Designing a minibinder against shikimate kinase

An arginine on a loop of shikimate kinase, the target, faced a row of acidic side chains on a 63-residue minibinder. All structures and changes in binding described here were computed, not measured at the bench.

Target sequence: MKIHIFGASGSGVTTLGQALSRELNYPYFDSDDYFWELSNPPFTVRRNPEARNQLLIQHLSPLPNWILGGSIVNWDESWNTLFDLVVFLLIPAEVRMERLKKREFERYGEVIYTDPEGRNQYEAFLSWASGYDDSTTQSQSGKGLGRTLQVHRNWIDKLTCQFIEIPGDTTLAERINKVLLFTDALKM

Starting binder: MTEEERERRRERRREIAREMEELLAELEEEDGPGVSDSMFFKAYRSLFAAANGFEVTAESVAD

The predicted pose of the binder on its target:
Amino acid sequence: MKIHIFGASGSGVTTLGQALSRELNYPYFDSDDYFWELSNPPFTVRRNPEARNQLLIQHLSPLPNWILGGSIVNWDESWNTLFDLVVFLLIPAEVRMERLKKREFERYGEVIYTDPEGRNQYEAFLSWASGYDDSTTQSQSGKGLGRTLQVHRNWIDKLTCQFIEIPGDTTLAERINKVLLFTDALKM
Amino acid sequence: MTEEERERRRERRREIAREMEELLAELEEEDGPGVSDSMFFKAYRSLFAAANGFEVTAESVAD
Repeated sequence: MKIHIFGASGSGVTTLGQALSRELNYPYFDSDDYFWELSNPPFTVRRNPEARNQLLIQHLSPLPNWILGGSIVNWDESWNTLFDLVVFLLIPAEVRMERLKKREFERYGEVIYTDPEGRNQYEAFLSWASGYDDSTTQSQSGKGLGRTLQVHRNWIDKLTCQFIEIPGDTTLAERINKVLLFTDALKM
Repeated sequence: MTEEERERRRERRREIAREMEELLAELEEEDGPGVSDSMFFKAYRSLFAAANGFEVTAESVAD
């Protein structure tokens, strides 16, 4: 069984994906690990788009079962037909933004408010993050950015596999149980 | 902490801010449709941590 889990930053994709990996004994893969080359500091050297698709597909293709967490929207079109089940995590914009603010403060403390450069970067981060829910956001290139709710909805509309949306501020246990009901049904 | 050490930290932060802007421009120009907010946020968190002396681990940058 080939499961994809995605959603906006702060929706809990990695947490659910790792928990399902333990429940199902399926290997977990993160698309962000294929987007970025290994570097120091990490996550600062992007991998060539053709190379990231080839490498991820190469790692997944020999495996009968896996979980892919993280968006692959507007990667290669072949992804649209590779999944048996797609899980979309959607939380209210206010809940998502409050989670993001809280986590940034927990990570960095007062520097995000008191240092001029730190505050500027934090404010840019929040502005970027709030754009996910902005229905008026348009692509600068005419192709659309791969990160808005509308872009995610448009990609979901192209799917032909089983699809689950998990809206709201649900518990991890509730999310696991909902997904497992569908994995049990699909095994038949 | 000396004033020289404080100025060195401020200069490092300005350098990281410039690196962030350059990375964002590159992502929008070359990867635009294929970039997610999670991909950018990991880069932001990694660069911010490097500038401010925080540890960077898979857990510390996780979405």

That arginine, Arg46, formed salt bridges with Glu26, Glu30 and Asp31 on the binder's first helix. A short loop led to the second helix, which lay against the target's aromatic Phe35, Trp36, Trp75, Tyr108, Phe125 and Trp128. Each mutant was made from the working design, the best binder up to that point.

1. The F41K, Y44R, L47K mutant was predicted to bind the target worse. On the binder's second helix, Lys41 hydrogen-bonded to target Ser9 but lost Ala129, while Arg44 traded packing against target Gln121 for a salt bridge to Glu104. Lys47 still met target Thr44. The polar bonds may not have repaid the lost hydrophobic surface, though no single edit could be blamed.

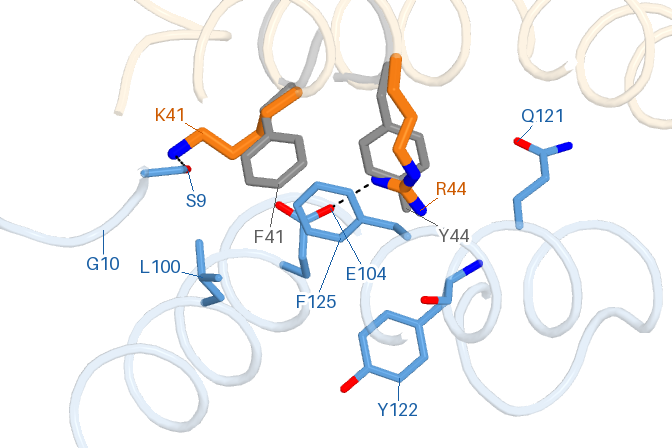
F41K and Y44R, with old side chains in gray, new ones in orange, and target residues including Ser9, Glu104 and Phe125 in blue. Each close-up shows one of several predicted models, with close polar atoms joined by dashes; the description keeps to bonds found in a majority of the models.

2. Against the working design, F41V was computed to be roughly equivalent. The binder's Phe41 had rested on target Ser9, Phe125 and Ala129. Valine kept only Phe125, and binder Asp37 gained contact with target Trp128, so the full ring appeared dispensable. With no clear gain, Phe41 stayed.

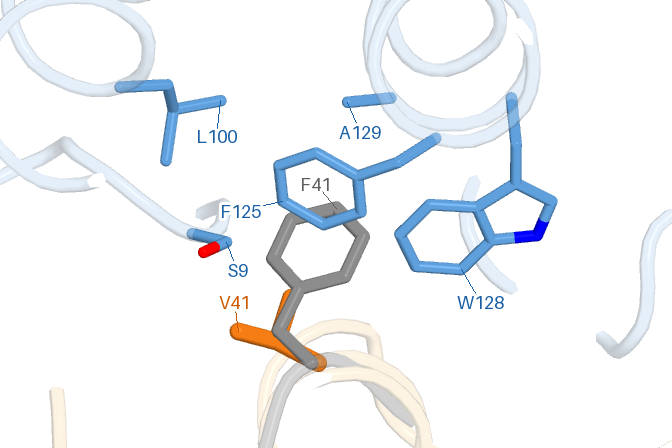
F41V beside target Ser9, Phe125, Trp128 and Ala129.

3. When the binder carried E28Q, A49S and A62E, its predicted affinity fell sharply. Binder Glu28 and Ala49 had only grazed target Trp128 and Tyr108, respectively, while Ala62 in the tail had made a backbone hydrogen bond to target Arg107. The mutant could not be placed reliably, leaving no new contacts to explain the loss.

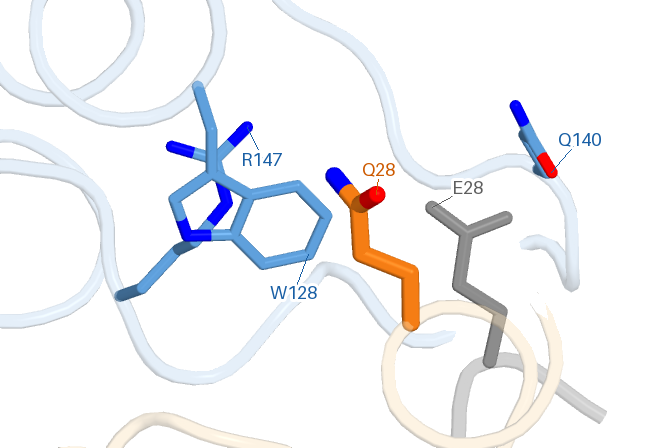
E28Q laid onto the earlier design's pose, near target Trp128, Gln140 and Arg147.

4. For the F48L mutant, modelled binding deteriorated severely. On the binder's second helix, Phe48 had nestled among target Tyr108, Val111, Ile112, Gly118 and Gln121. With leucine, no trustworthy arrangement of the complex emerged. Since leucine is also hydrophobic, this pocket probably needed the size and flat face of an aromatic ring.

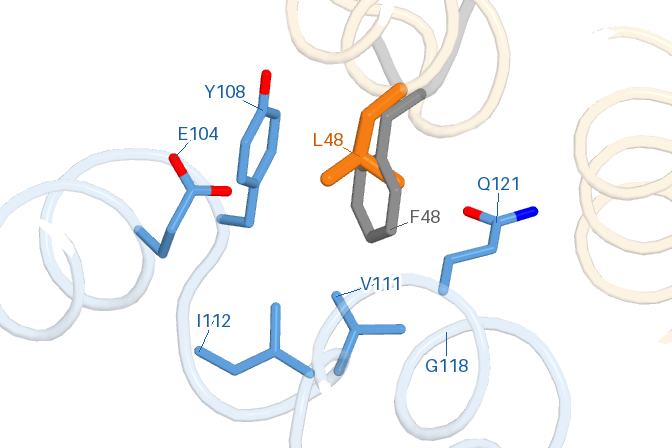
F48L among target Tyr108, Val111, Ile112, Gly118 and Gln121.

5. With G34Q, recognition of the target was predicted to improve. Gly34, in the loop between the binder's helices, had offered only a backbone hydrogen bond to target Trp75. Glutamine kept it, lay against Asn74 and Trp75, and hydrogen-bonded to target Arg52 and the Asn74 backbone. An amide can both donate and accept hydrogen bonds, which plausibly suited this polar patch. Binder Glu28 also gained a salt bridge to target Arg147. The mutant became the working design.

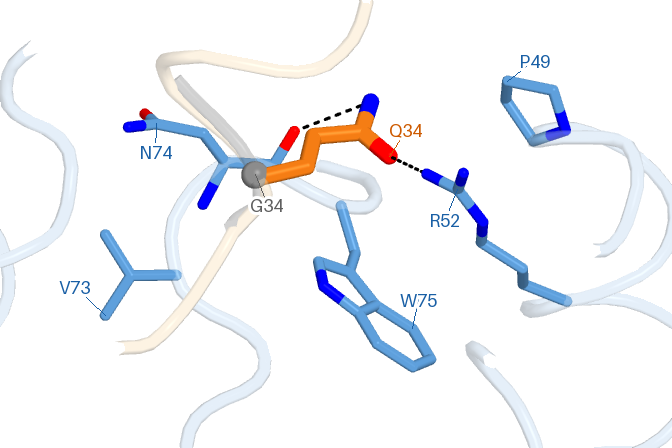
G34Q beside target Arg52, Asn74 and Trp75.

6. Swapping in A17S left a weaker binder in the prediction. On the first helix, Ala17 had scarcely reached target Gln121, and serine scarcely reached Glu117, so the local contacts explained little. Serine favors helices less than alanine does and may have unsettled this one, whose Leu23, Leu27 and Glu28 lost contacts with target Thr44, Arg46 and Arg147, respectively.

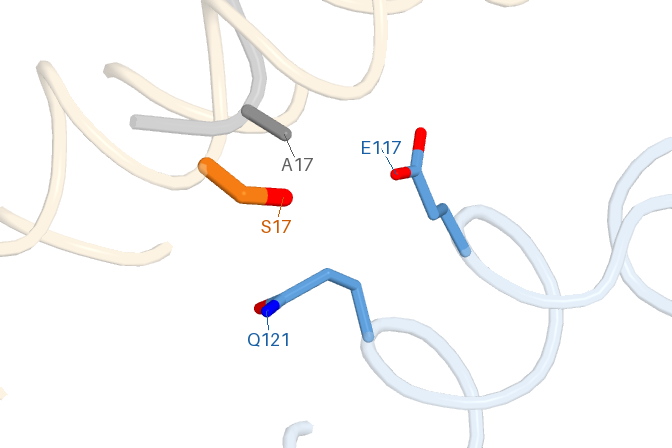
A17S near target Glu117 and Gln121.

7. The F41E mutant was predicted to bind about as well as the working design. Glutamate gave up the ring's contacts with target Trp128 and Ala129 but kept Phe125, hydrogen-bonded to Ser9 and formed a salt bridge with Arg103. It also approached the like charge of target Glu104. Gains and costs seemed to cancel, and the edit was not kept.

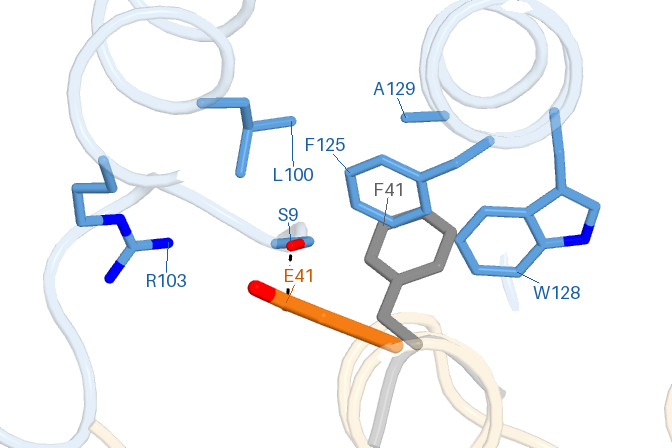
F41E among target Ser9, Arg103, Phe125 and Trp128.

8. Relative to the working design, the D31Y, F40L, F41E mutant was computed to be far weaker. Binder Asp31 had formed salt bridges with target Arg46 and Arg52. Tyrosine lost both, instead lying against Arg46 and Pro49 and bonding to the Arg47 backbone. Binder Leu40 kept target Trp128 but lost Arg147, and Glu41 again sat near target Glu104. Because F41E alone had been tolerated, suspicion fell on the other edits or the combination.

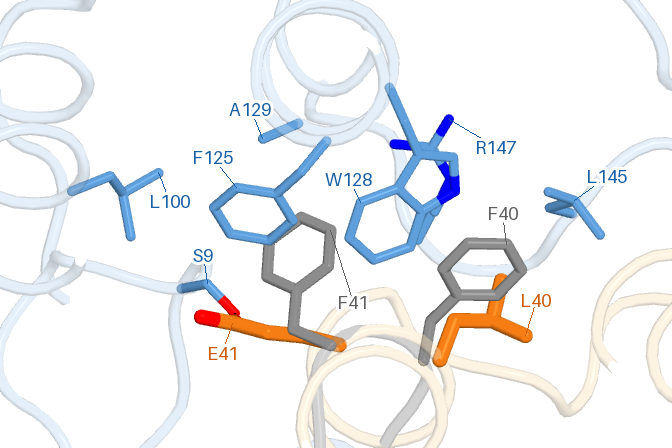
F41E and F40L near target Ser9, Phe125, Trp128 and Arg147.

9. When the binder carried A17V, E30K and D31E, its predicted affinity rose. Binder Glu31 kept the salt bridges to target Arg46 and Arg52, and its longer side chain added packing against Arg46. Val17 remained at the margin, while Lys30 replaced a salt bridge to target Arg46 with a nearby like charge. Elsewhere, binder Glu28 gained a hydrogen bond to the target's Gly144 backbone. Glutamate's reach may have helped, but no edit was tested alone. All three entered the working design.

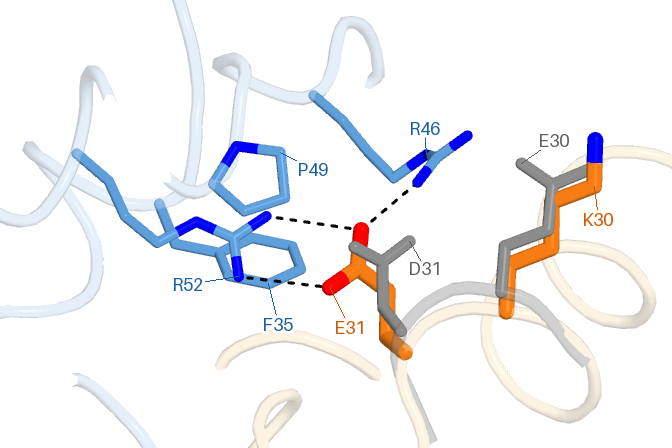
D31E and E30K beside target Phe35, Arg46 and Arg52.

10. For the E28D mutant, predicted binding deteriorated greatly. On the binder's first helix, Glu28 had touched target Lys143, bonded to the Gly144 backbone and paired with Arg147. Aspartate bonded to target Ser141 instead, and the binder shifted, its Met20, Leu23 and Leu24 losing contacts. The charge was unchanged, so the likely cause was a side chain one methylene too short.

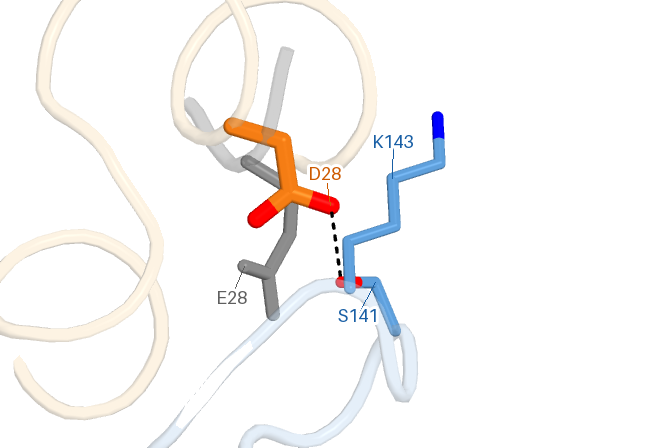
E28D near target Ser141 and Lys143, with the old binder laid onto the new pose.

11. With V17A, E28I and E31Y, recognition of the target was expected to decline steeply. Binder position 17 stayed peripheral. Ile28 lay against target Trp128, abandoning Lys143, Gly144 and Arg147. Tyr31 hydrogen-bonded to target Arg46 but lacked the salt bridges to Arg46 and Arg52. Removing acids that faced arginines was a plausible cause, though their shares could not be separated.

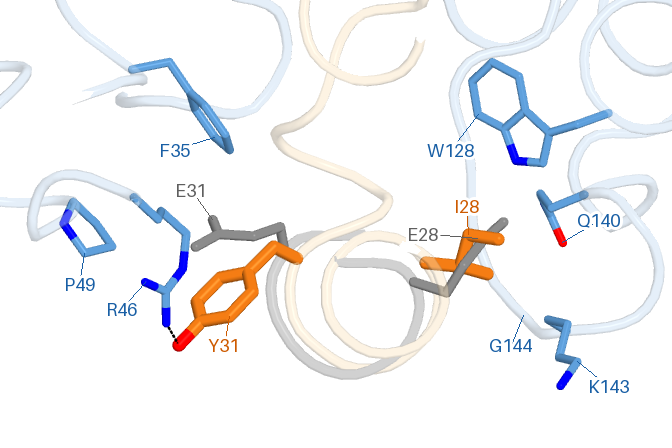
E28I and E31Y with target Phe35, Arg46, Trp128, Lys143 and Gly144.

12. Swapping in F40L weakened modelled binding. Phe40, on the binder's second helix, had lain against target Trp128 and Arg147, whereas leucine here reached only Trp128. An aromatic face can interact favorably with both an indole and a guanidinium group, and a smaller aliphatic side chain was probably a poor substitute.

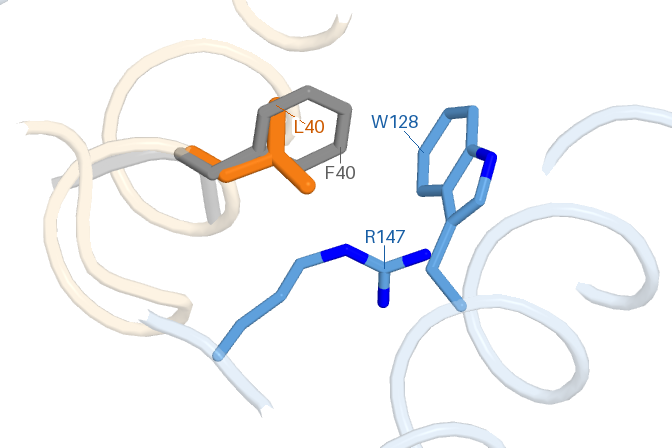
F40L beside target Trp128 and Arg147.

13. The M39F mutant was predicted to bind the target much worse. Binder Met39 had fitted among target Ser31, Asp32, Phe35 and Trp75. Phenylalanine gained packing against target Trp36 but lost the backbone hydrogen bond to it, along with the Ser31 contact. Binder Leu23 also lost Trp36. The rigid ring may have crowded a space that flexible methionine could follow.

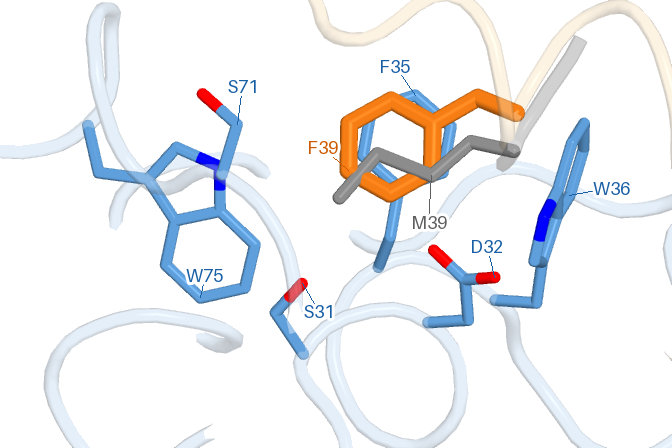
M39F among target Ser31, Asp32, Phe35, Trp36 and Trp75.

14. Compared with the working design, the P33D, F40L, F41E mutant was computed to be weaker. In the binder's loop, Asp33 kept proline's contacts with target Asn74 and Gly146 and added a hydrogen bond to Asn74, while neighboring Gln34 lost its own. Leu40 this time touched both target Trp128 and Arg147, and Glu41 paired with target Arg103 close to Glu104. The outcome resembled that of F40L alone, suggesting that contact with Arg147 did not by itself replace the ring.

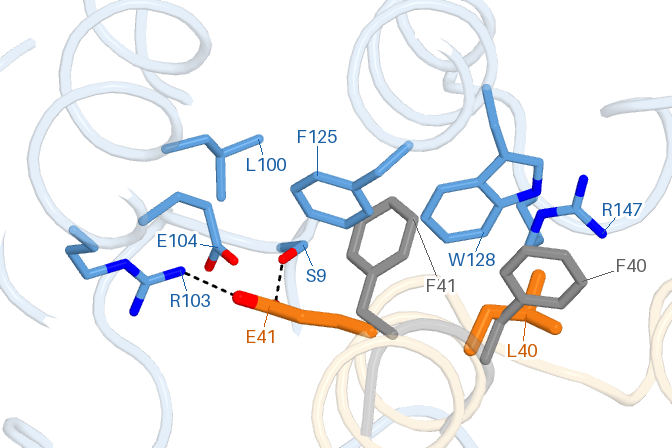
F41E and F40L with target Arg103, Glu104, Trp128 and Arg147.

15. When the binder carried E28I, E31Y and Y44R, its predicted affinity fell. Binder Ile28 and Tyr31 again forfeited the salt bridges to target Arg147, Arg46 and Arg52. Arg44 kept target Phe125 and bonded to the Gln121 backbone, but lost tyrosine's contact with Trp128. The contacts did not explain why this loss was milder than when V17A accompanied the same pair.

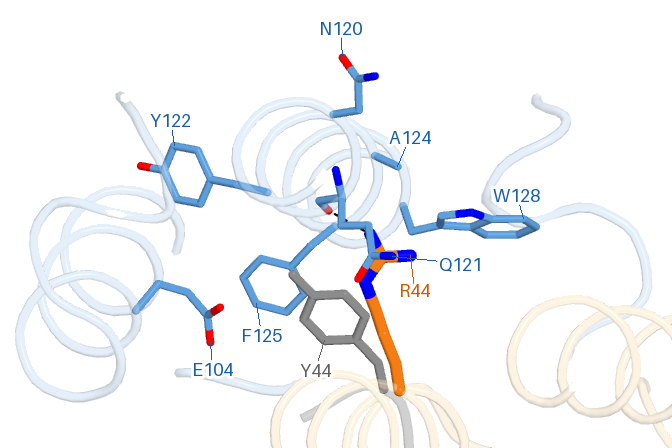
Y44R near target Glu104, Gln121, Phe125 and Trp128.

The best design overall was mutant 9, which carried A17V, E30K, D31E and G34Q and was predicted to bind far better than the starting binder, with a confidently modelled interface.

Final binder: MTEEERERRRERRREIVREMEELLAELEEKEGPQVSDSMFFKAYRSLFAAANGFEVTAESVAD

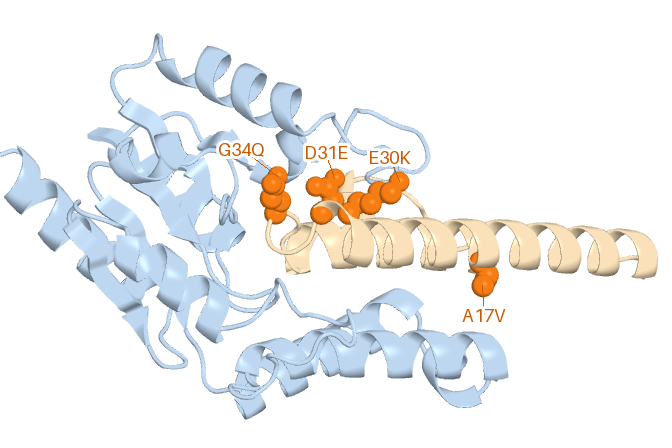
The final complex, with the target in pale blue, the binder in pale orange and the side chains changed from the start as orange spheres.

On the binder's first helix, the predictions favored long acidic side chains facing the target's arginines: Glu28 toward Arg147, and Glu31 toward Arg46 and Arg52. Even aspartate at 28 was costly. Every mutant with Ile28 or Tyr31 fared worse, though these edits, like the favored Val17, Lys30 and Glu31, were seen only in combination. In the connecting loop, the predictions preferred glutamine at 34, whose amide could bond to target Arg52 and Asn74.

On the second helix, they favored hydrophobic side chains of particular shapes: flexible Met39 against target Phe35 and Trp75, aromatic Phe40 against target Trp128 and Arg147, and aromatic Phe48 in the pocket by target Tyr108. Binder position 41 was more permissive, accepting valine or glutamate. The changes to avoid were leucine at 40 or 48, phenylalanine at 39, serine at 17, and positive charges placed together at 41, 44 and 47.